Q: The target is the lysozyme inhibitor LprI-like N-terminal domain-containing protein.

Target sequence: MTHVGVFALYIGFKTWQPTIALVSCLILPVAATAQSSTEDEYAARFGKCMDASGGVTVEILNCIADEIATQDALLNGAYSDARRDLSEERQQVLLNAQRHWINYRDVNCDFYANIGGTLAQIASNECFLRETAERAAELENMVGW

Starting minibinder: QEEKKELYEQLKELIEKRKKESDDDFDDDIDEIIEDLKDASISTLSVLLIMFAKDPNYLKEIKSFIKIR

Co-folded model of the target and the binder:
């Protein structure tokens, strides 16, 4: 039974709080899970919904739809933020990129729709979710550039 | 083609039903949205049917969902 981590915490707190807290804060950034909060929050929220679905098709589709709505809202907010400080010329560049992305999303996700049936519906809608989430993250990275 | 048309008509009918239930003045935007949906992909129409059925307030987001201006 290994209690070394717990033991070090309790003894260190009493006599070395400032230094232990500083080390813990520095180590905390290495647990960069907080720095990727949008993707980690997406994975956790969607995974929880999918677990609750029990594999039932309509519940799976509802999970996908709910998360698409969340990611679309994030995408539109990030797009608006990325535009705010751009020159008119650079705003037009971003607008053109976004239009091409929408067309790419549609064509790409329809590839999965060609299978037909329930599996194709799930696959195409999950494609839509994945593309939207990835684009939202990309636009967030563009803010301030 | 027949699948896409069926999805479009279902979504159009649902939007028009929600319009009758709303006090908001969306008439100009609704006609434009319905026109834009004629060219929407099967995957887009499928997603929108589910999303809009779950949340009729998503109507004002549909336009930006389909294309950006």
């Amino acid at each position: 039974m290994t209690h070394v981590g717990v033991f070090a915490l309790y003894i260190g707190f009493k006599t070395w709080q400032p230094t232990i807290a500083l080390v813990s804060c520095l180590i905390l950034p290495v647990a960069a899970t907080a720095q990727s909060s949008t993707e980690d929050e997406y994975a956790a929220r969607f995974g929880k919904c999918m677990d609750a679905s029990g594999g039932v098709t309509v519940e799976i589709l509802n999970c996908i739809a709910d998360e698409i709505a969340t990611q679309d809202a994030l995408l539109n907010g990030a797009y608006s933020d990325a535009r705010r400080d751009l020159s008119e010329e650079r705003q037009q560049v971003l607008l053109n990129a976004q239009r091409h992305w929408i067309n790419y999303r549609d064509v790409n996700c329809d590839f999965y729709a060609n299978i037909g049936g329930t599996l194709a519906q799930i696959a195409s809608n999950e494609c839509f979710l994945r593309e939207t989430a990835e684009r939202a993250a990309e636009l967030e990275n563009m803010v301030g550039w | 083609q027949e699948e896409k048309k069926e999805l479009y008509e279902q979504l159009k009918e649902l939007i028009e039903k929600r319009k009758k239930e709303s006090d908001d003045d969306f008439d100009d935007d609704i006609d434009e949205i319905i026109e834009d949906l004629k060219d929407a992909s099967i995957s887009t129409l499928s997603v929108l049917l589910i999303m809009f059925a779950k949340d009729p307030n998503y109507l004002k987001e549909i336009k930006s969902f389909i294309k950006i201006r």

A: All structures and mutation effects here are computed predictions, not measurements.

Q: Round one changes binder threonine 44 to glutamate. Thr44 hydrogen-bonds to target Asp106 and rests against Phe128. What happens?

A: Predicted binding is greatly reduced, and the binder cannot be placed reliably. A longer, negative side chain probably suits neither the space nor the nearby target aspartates.

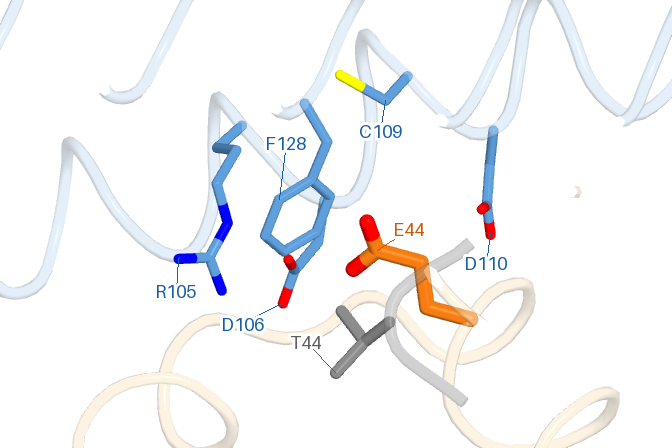
Threonine 44 to glutamate, overlaid on the earlier pose, with the old side chain gray, the new orange, and target residues including Asp106 and Asp110 blue. Each close-up shows one of several predicted models, with close polar atoms joined by dashes; the discussion ignores those that don't recur across predictions.

Q: What about binder tyrosine 58 to methionine? Tyr58 hydrogen-bonds to target Asp72.

A: The modelled interaction gets weaker. Methionine only grazes target Ala69, and losing the hydroxyl's bond may contribute, along with contacts lost elsewhere.

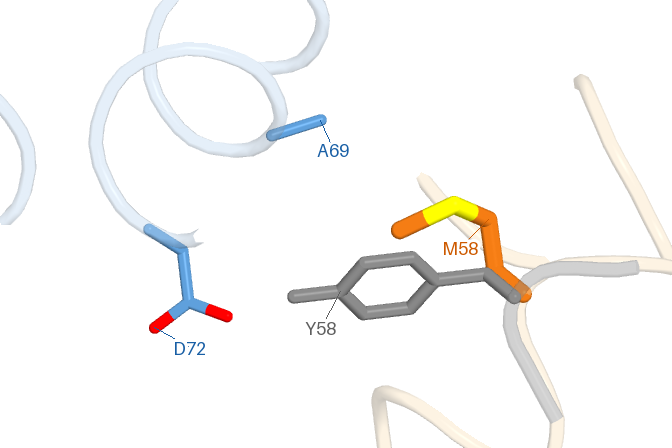
Tyrosine 58 to methionine, beside target Ala69 and Asp72.

Q: Next come binder phenylalanine 65 to leucine and isoleucine 66 to valine. Phe65 touches target Ile68, Asp72 and Phe128, with a backbone hydrogen bond to Arg105; Ile66 brushes target Ile102.

A: Predicted binding is essentially unchanged, so the start remains the current lead. Leucine keeps the same partners, suggesting that an aromatic ring is dispensable.

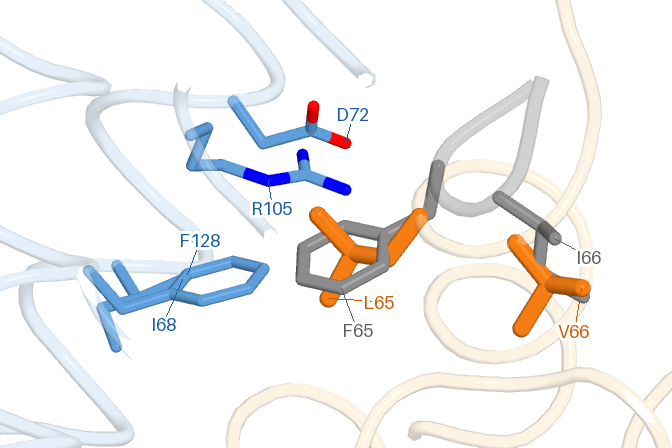
Phenylalanine 65 to leucine and isoleucine 66 to valine, near target Asp72 and Phe128.

Q: Round four combines binder isoleucine 42 to serine, serines 43 and 46 to alanine, and phenylalanine 65 to tyrosine. Ile42 skims target Asp110 and Ala113; the serines hydrogen-bond to target Asp110 and Gln121, respectively.

A: This is expected to be a much weaker binder. No dependable pose emerges. Removing the serine hydroxyls or adding one at 65 could be responsible.

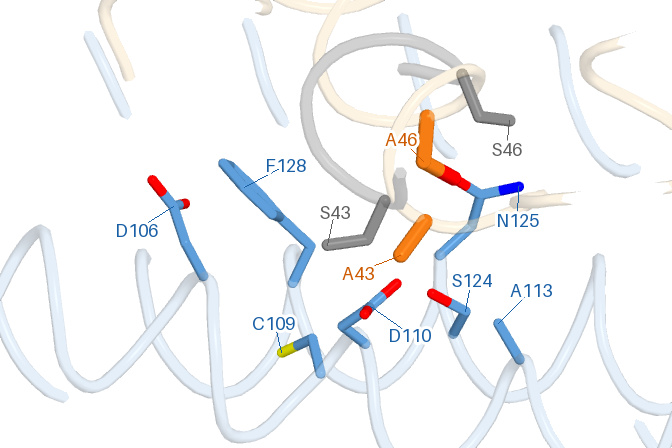
Serines 43 and 46 to alanine, near target Cys109, Asp110 and Asn125.

Q: And binder serine 46 to asparagine with phenylalanine 65 to isoleucine, altering the residues that meet target Gln121 and Phe128?

A: The pair is predicted to impair binding severely. With the binder's placement uncertain, neither mutation can be singled out.

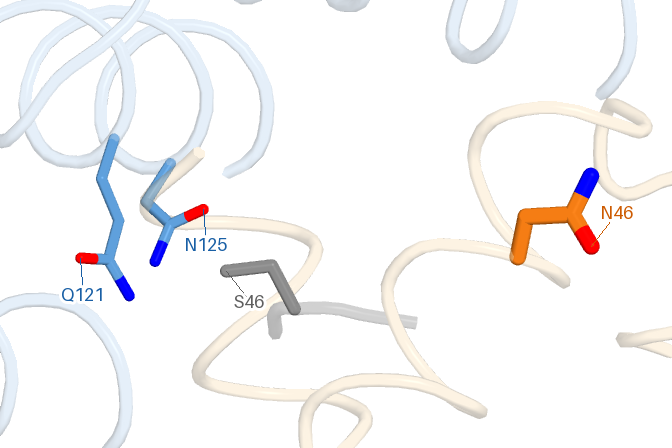
Serine 46 to asparagine, overlaid on the earlier pose beside target Gln121 and Asn125.

Q: Round six changes binder arginine 18 to tyrosine, isoleucine 30 to alanine, phenylalanine 65 to methionine and isoleucine 66 to valine. Only Phe65, against target Ile68, Asp72 and Phe128, makes substantial contact.

A: Predicted binding is improved, and all four enter the current lead. Met65 keeps target Asp72, Phe128 and the Arg105 bond, while binder Tyr58 gains contact with target Ala69. Methionine's flexibility may help, but its contribution is not isolated.

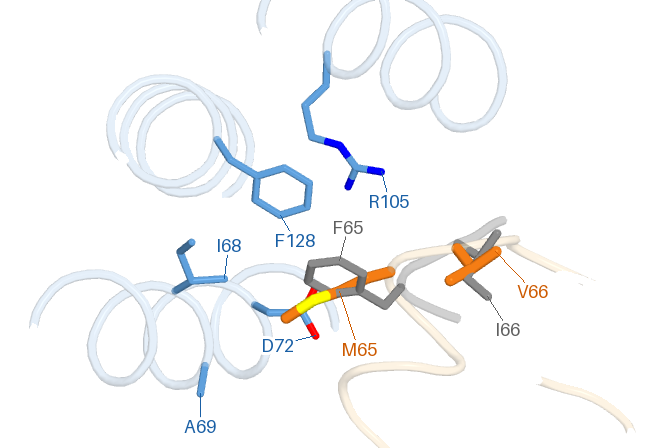
Phenylalanine 65 to methionine and isoleucine 66 to valine, near target Asp72 and Phe128.

Q: What if binder methionine 65, lying against target Asp72 and Phe128, goes to tyrosine?

A: The modelled interaction gets much weaker. Tyrosine retains those partners and adds target Ile68, so contacts alone do not explain it. Its rigid ring and hydroxyl may be hard to accommodate together.

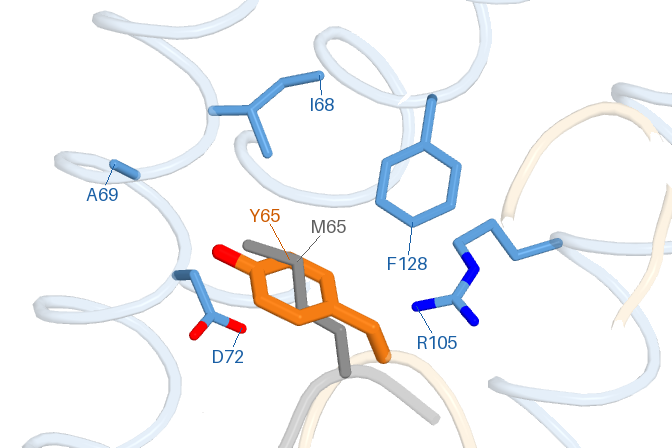
Methionine 65 to tyrosine, among target Ile68, Asp72 and Phe128.

Q: How about binder valine 47 to lysine with arginine 69 to alanine? Val47 nestles among target Ile68, Asn125 and Phe128; Arg69 just reaches target Arg99.

A: Predicted binding falls sharply, leaving no trustworthy pose. Burying lysine's charge in a largely hydrophobic patch is the likeliest cause, though the mutations come together.

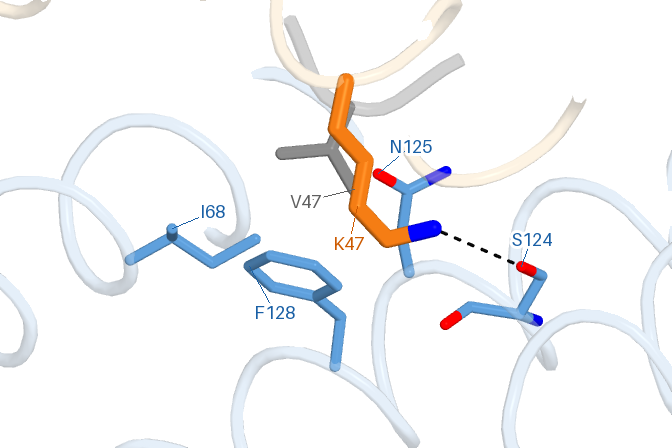
Valine 47 to lysine, near target Ile68, Asn125 and Phe128.

Q: Round nine takes binder tyrosine 18 to histidine, alanine 30 to isoleucine, asparagine 57 to aspartate and methionine 65 to phenylalanine. Only Met65 consistently touches the target, around Asp72 and Phe128.

A: The set is predicted to impair binding. Phe65 regains target Ile68, so extra contact is no guarantee. Reversing part of round six may undo its benefit.

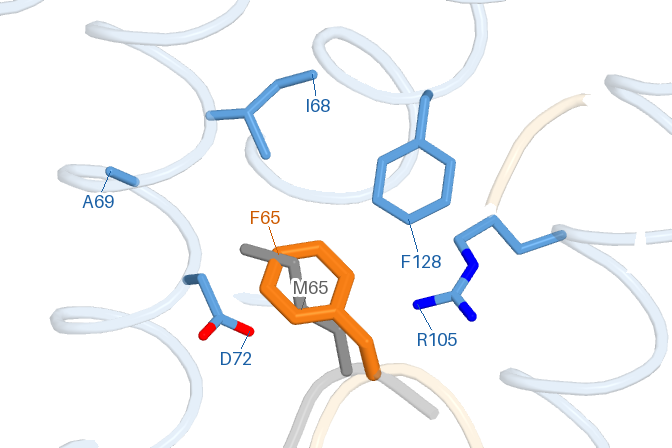
Methionine 65 to phenylalanine, among target Ile68, Asp72 and Phe128.

Q: Now binder lysine 54 to threonine and isoleucine 68 to tyrosine? Lys54 touches target Asn62 and forms a salt bridge with Asp66. Binder Ile68 lies against target Tyr79, Leu95, Gln98, Arg99 and Ile102.

A: Predicted binding stays about level, and neither is kept. Thr54 loses the bridge but hydrogen-bonds to target Asn62; Tyr68 adds target Leu75 and a bond to Asn76. A loss and a gain may cancel.

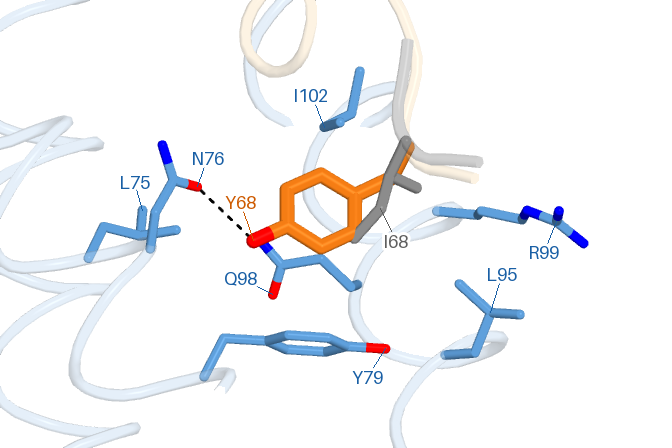
Isoleucine 68 to tyrosine, among target Asn76, Tyr79, Leu95 and Ile102.

Q: Round eleven changes binder serine 43 to isoleucine, threonine 44 to valine, glutamate 61 to leucine and serine 64 to aspartate. Ser43, Thr44 and Ser64 hydrogen-bond to target Asp110, Asp106 and Asn76, respectively; Glu61 grazes target Asp72.

A: This is expected to be a weaker binder. Those hydrogen bonds all vanish, and Ile43's packing against target Cys109, Asp110 and Phe128 apparently cannot compensate.

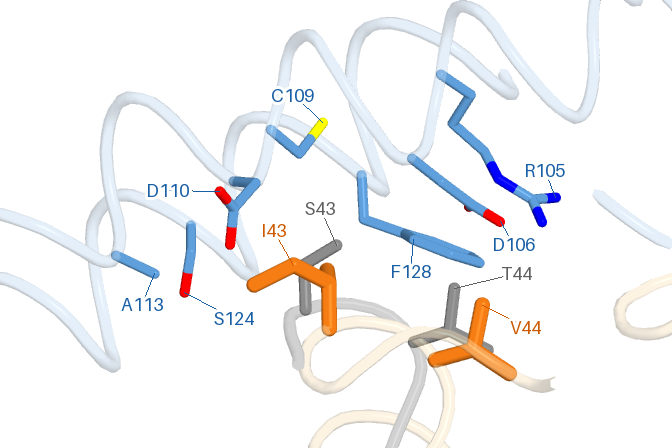
Serine 43 to isoleucine and threonine 44 to valine, near target Asp106 and Asp110.

Q: What about binder serine 46 to glycine and lysine 54 to isoleucine? Ser46 now hydrogen-bonds to target Asn125, and Lys54 pairs with target Asp66.

A: Predicted binding is reduced. Both polar links disappear, although Ile54 still touches target Asn62. Either loss could matter, and glycine may also loosen the helix.

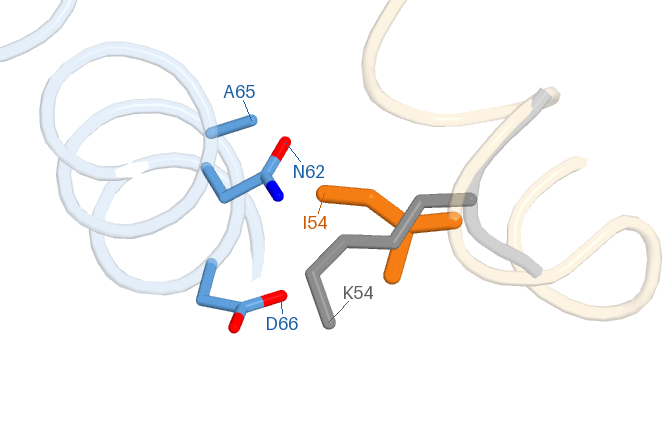
Lysine 54 to isoleucine, beside target Asn62, Ala65 and Asp66.

Q: Next are binder serine 43 to methionine and arginine 69 to glutamate. Ser43 touches target Cys109 and bonds to Asp110; Arg69 brushes target Arg99.

A: The modelled interaction hardly changes, so the current lead stays. Met43 lies against target Asp106, Cys109, Ser124 and Phe128, perhaps replacing hydrogen bonds with packing. Binder Glu69 makes only glancing contacts.

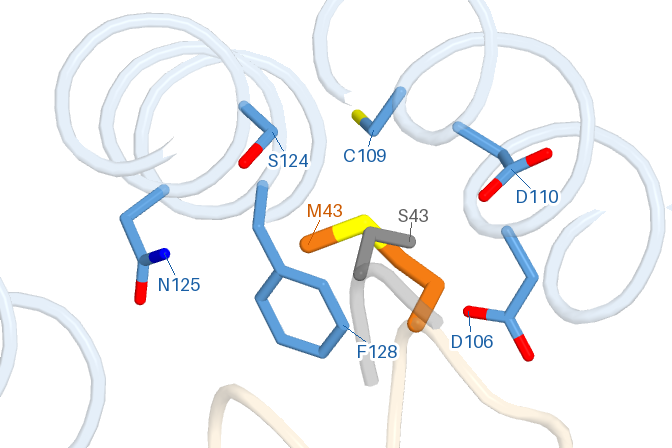
Serine 43 to methionine, near target Cys109, Ser124 and Phe128.

Q: And binder methionine 65 to isoleucine with isoleucine 68 to phenylalanine? The first touches target Asp72 and Phe128, the second the target's Tyr79 pocket.

A: The modelled interaction gets stronger, and both join the current lead. Ile65 keeps that packing but loses the backbone bond to target Arg105. Phe68 meets target Tyr79, Leu95, Gln98 and Ile102, plausibly filling the pocket more fully, though either mutation could contribute.

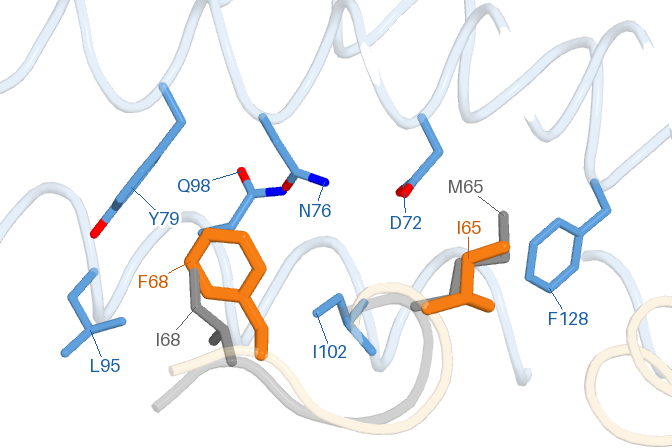
Methionine 65 to isoleucine and isoleucine 68 to phenylalanine, with target Tyr79, Ile102 and Phe128.

Q: What does binder leucine 48 to glycine do? Leu48 has no lasting contact with the target.

A: It is predicted to improve binding and is carried forward. Gly48 also stays clear, but binder Ile42 and Ile65 gain backbone hydrogen bonds to target Asp110 and Arg105, and binder Ile50 meets target Ala65. Removing bulk may let the helices settle differently.

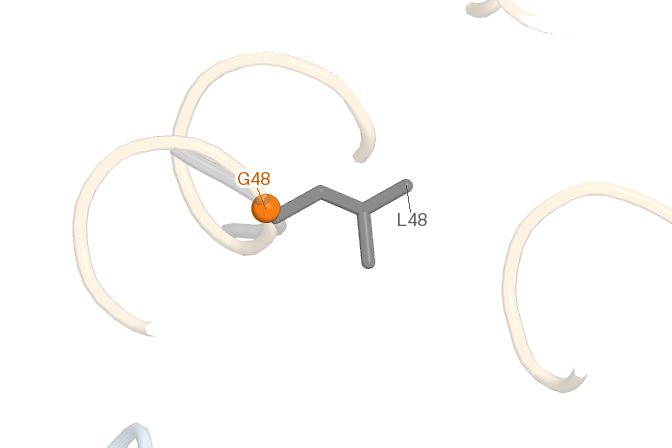
Leucine 48 to glycine, with no target residue near enough to draw.

Q: What about binder tyrosine 58 to methionine with glutamate 61 to serine? Both currently touch target Ala69, and Tyr58 hydrogen-bonds to target Asp66.

A: Predicted binding is roughly unchanged, and neither is kept. Both replacements only skim the target. The contacts do not explain why losing Tyr58 is tolerated here, unlike in round two.

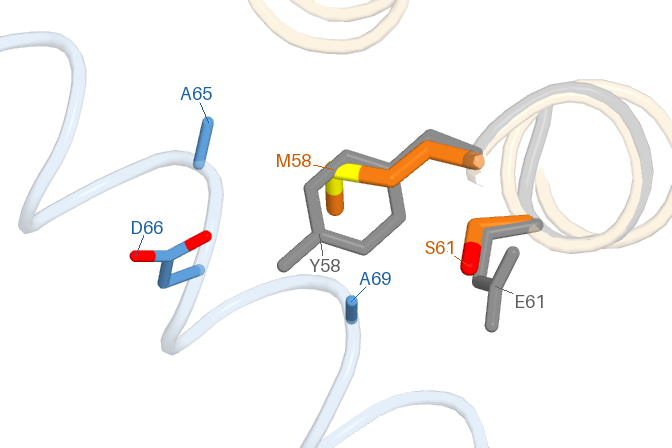
Tyrosine 58 to methionine and glutamate 61 to serine, near target Asp66 and Ala69.

Q: Which design comes out best overall?

A: The round fifteen design, which has a confidently modelled interface and is expected to be a much stronger binder than the start. It carries Tyr18, Ala30, Gly48, Ile65, Val66 and Phe68.

Final sequence: QEEKKELYEQLKELIEKYKKESDDDFDDDADEIIEDLKDASISTLSVGLIMFAKDPNYLKEIKSIVKFR

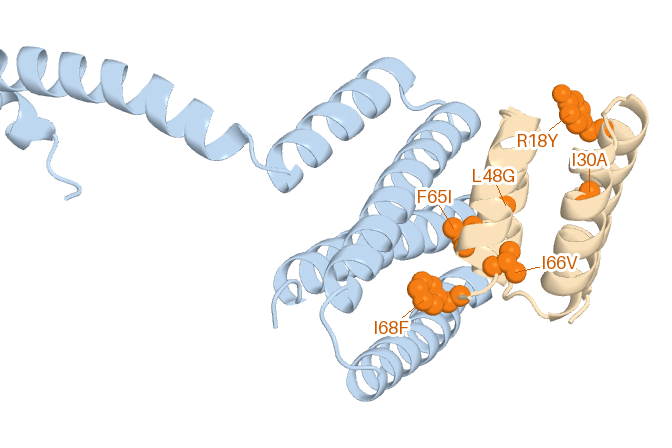
The final complex, with the target pale blue, the binder pale orange and side chains that differ from the start as orange spheres.

Q: So what does this target want from a binder?

A: The predictions favor a hydrophobic center: binder Val47, Ile50 and Met51 against target Leu61, Ala65, Ile68 and Phe128. They favor methionine or isoleucine at binder 65, depending on accompanying mutations, and a large hydrophobic residue such as phenylalanine at binder 68 for the Tyr79 pocket. Glycine at binder 48 seems to help indirectly.

Around that center, they favor small hydroxyl side chains at binder 43, 44, 46 and 64, bonding to target Asp110, Asp106, Asn125 and Asn76, plus Lys54 and Tyr58 near target Asp66. Binder positions 43, 54 and 58 allow alternatives in some combinations.

They argue most clearly against glutamate at binder 44 and tyrosine at 65, and probably against lysine at 47 or removing several polar contacts at once.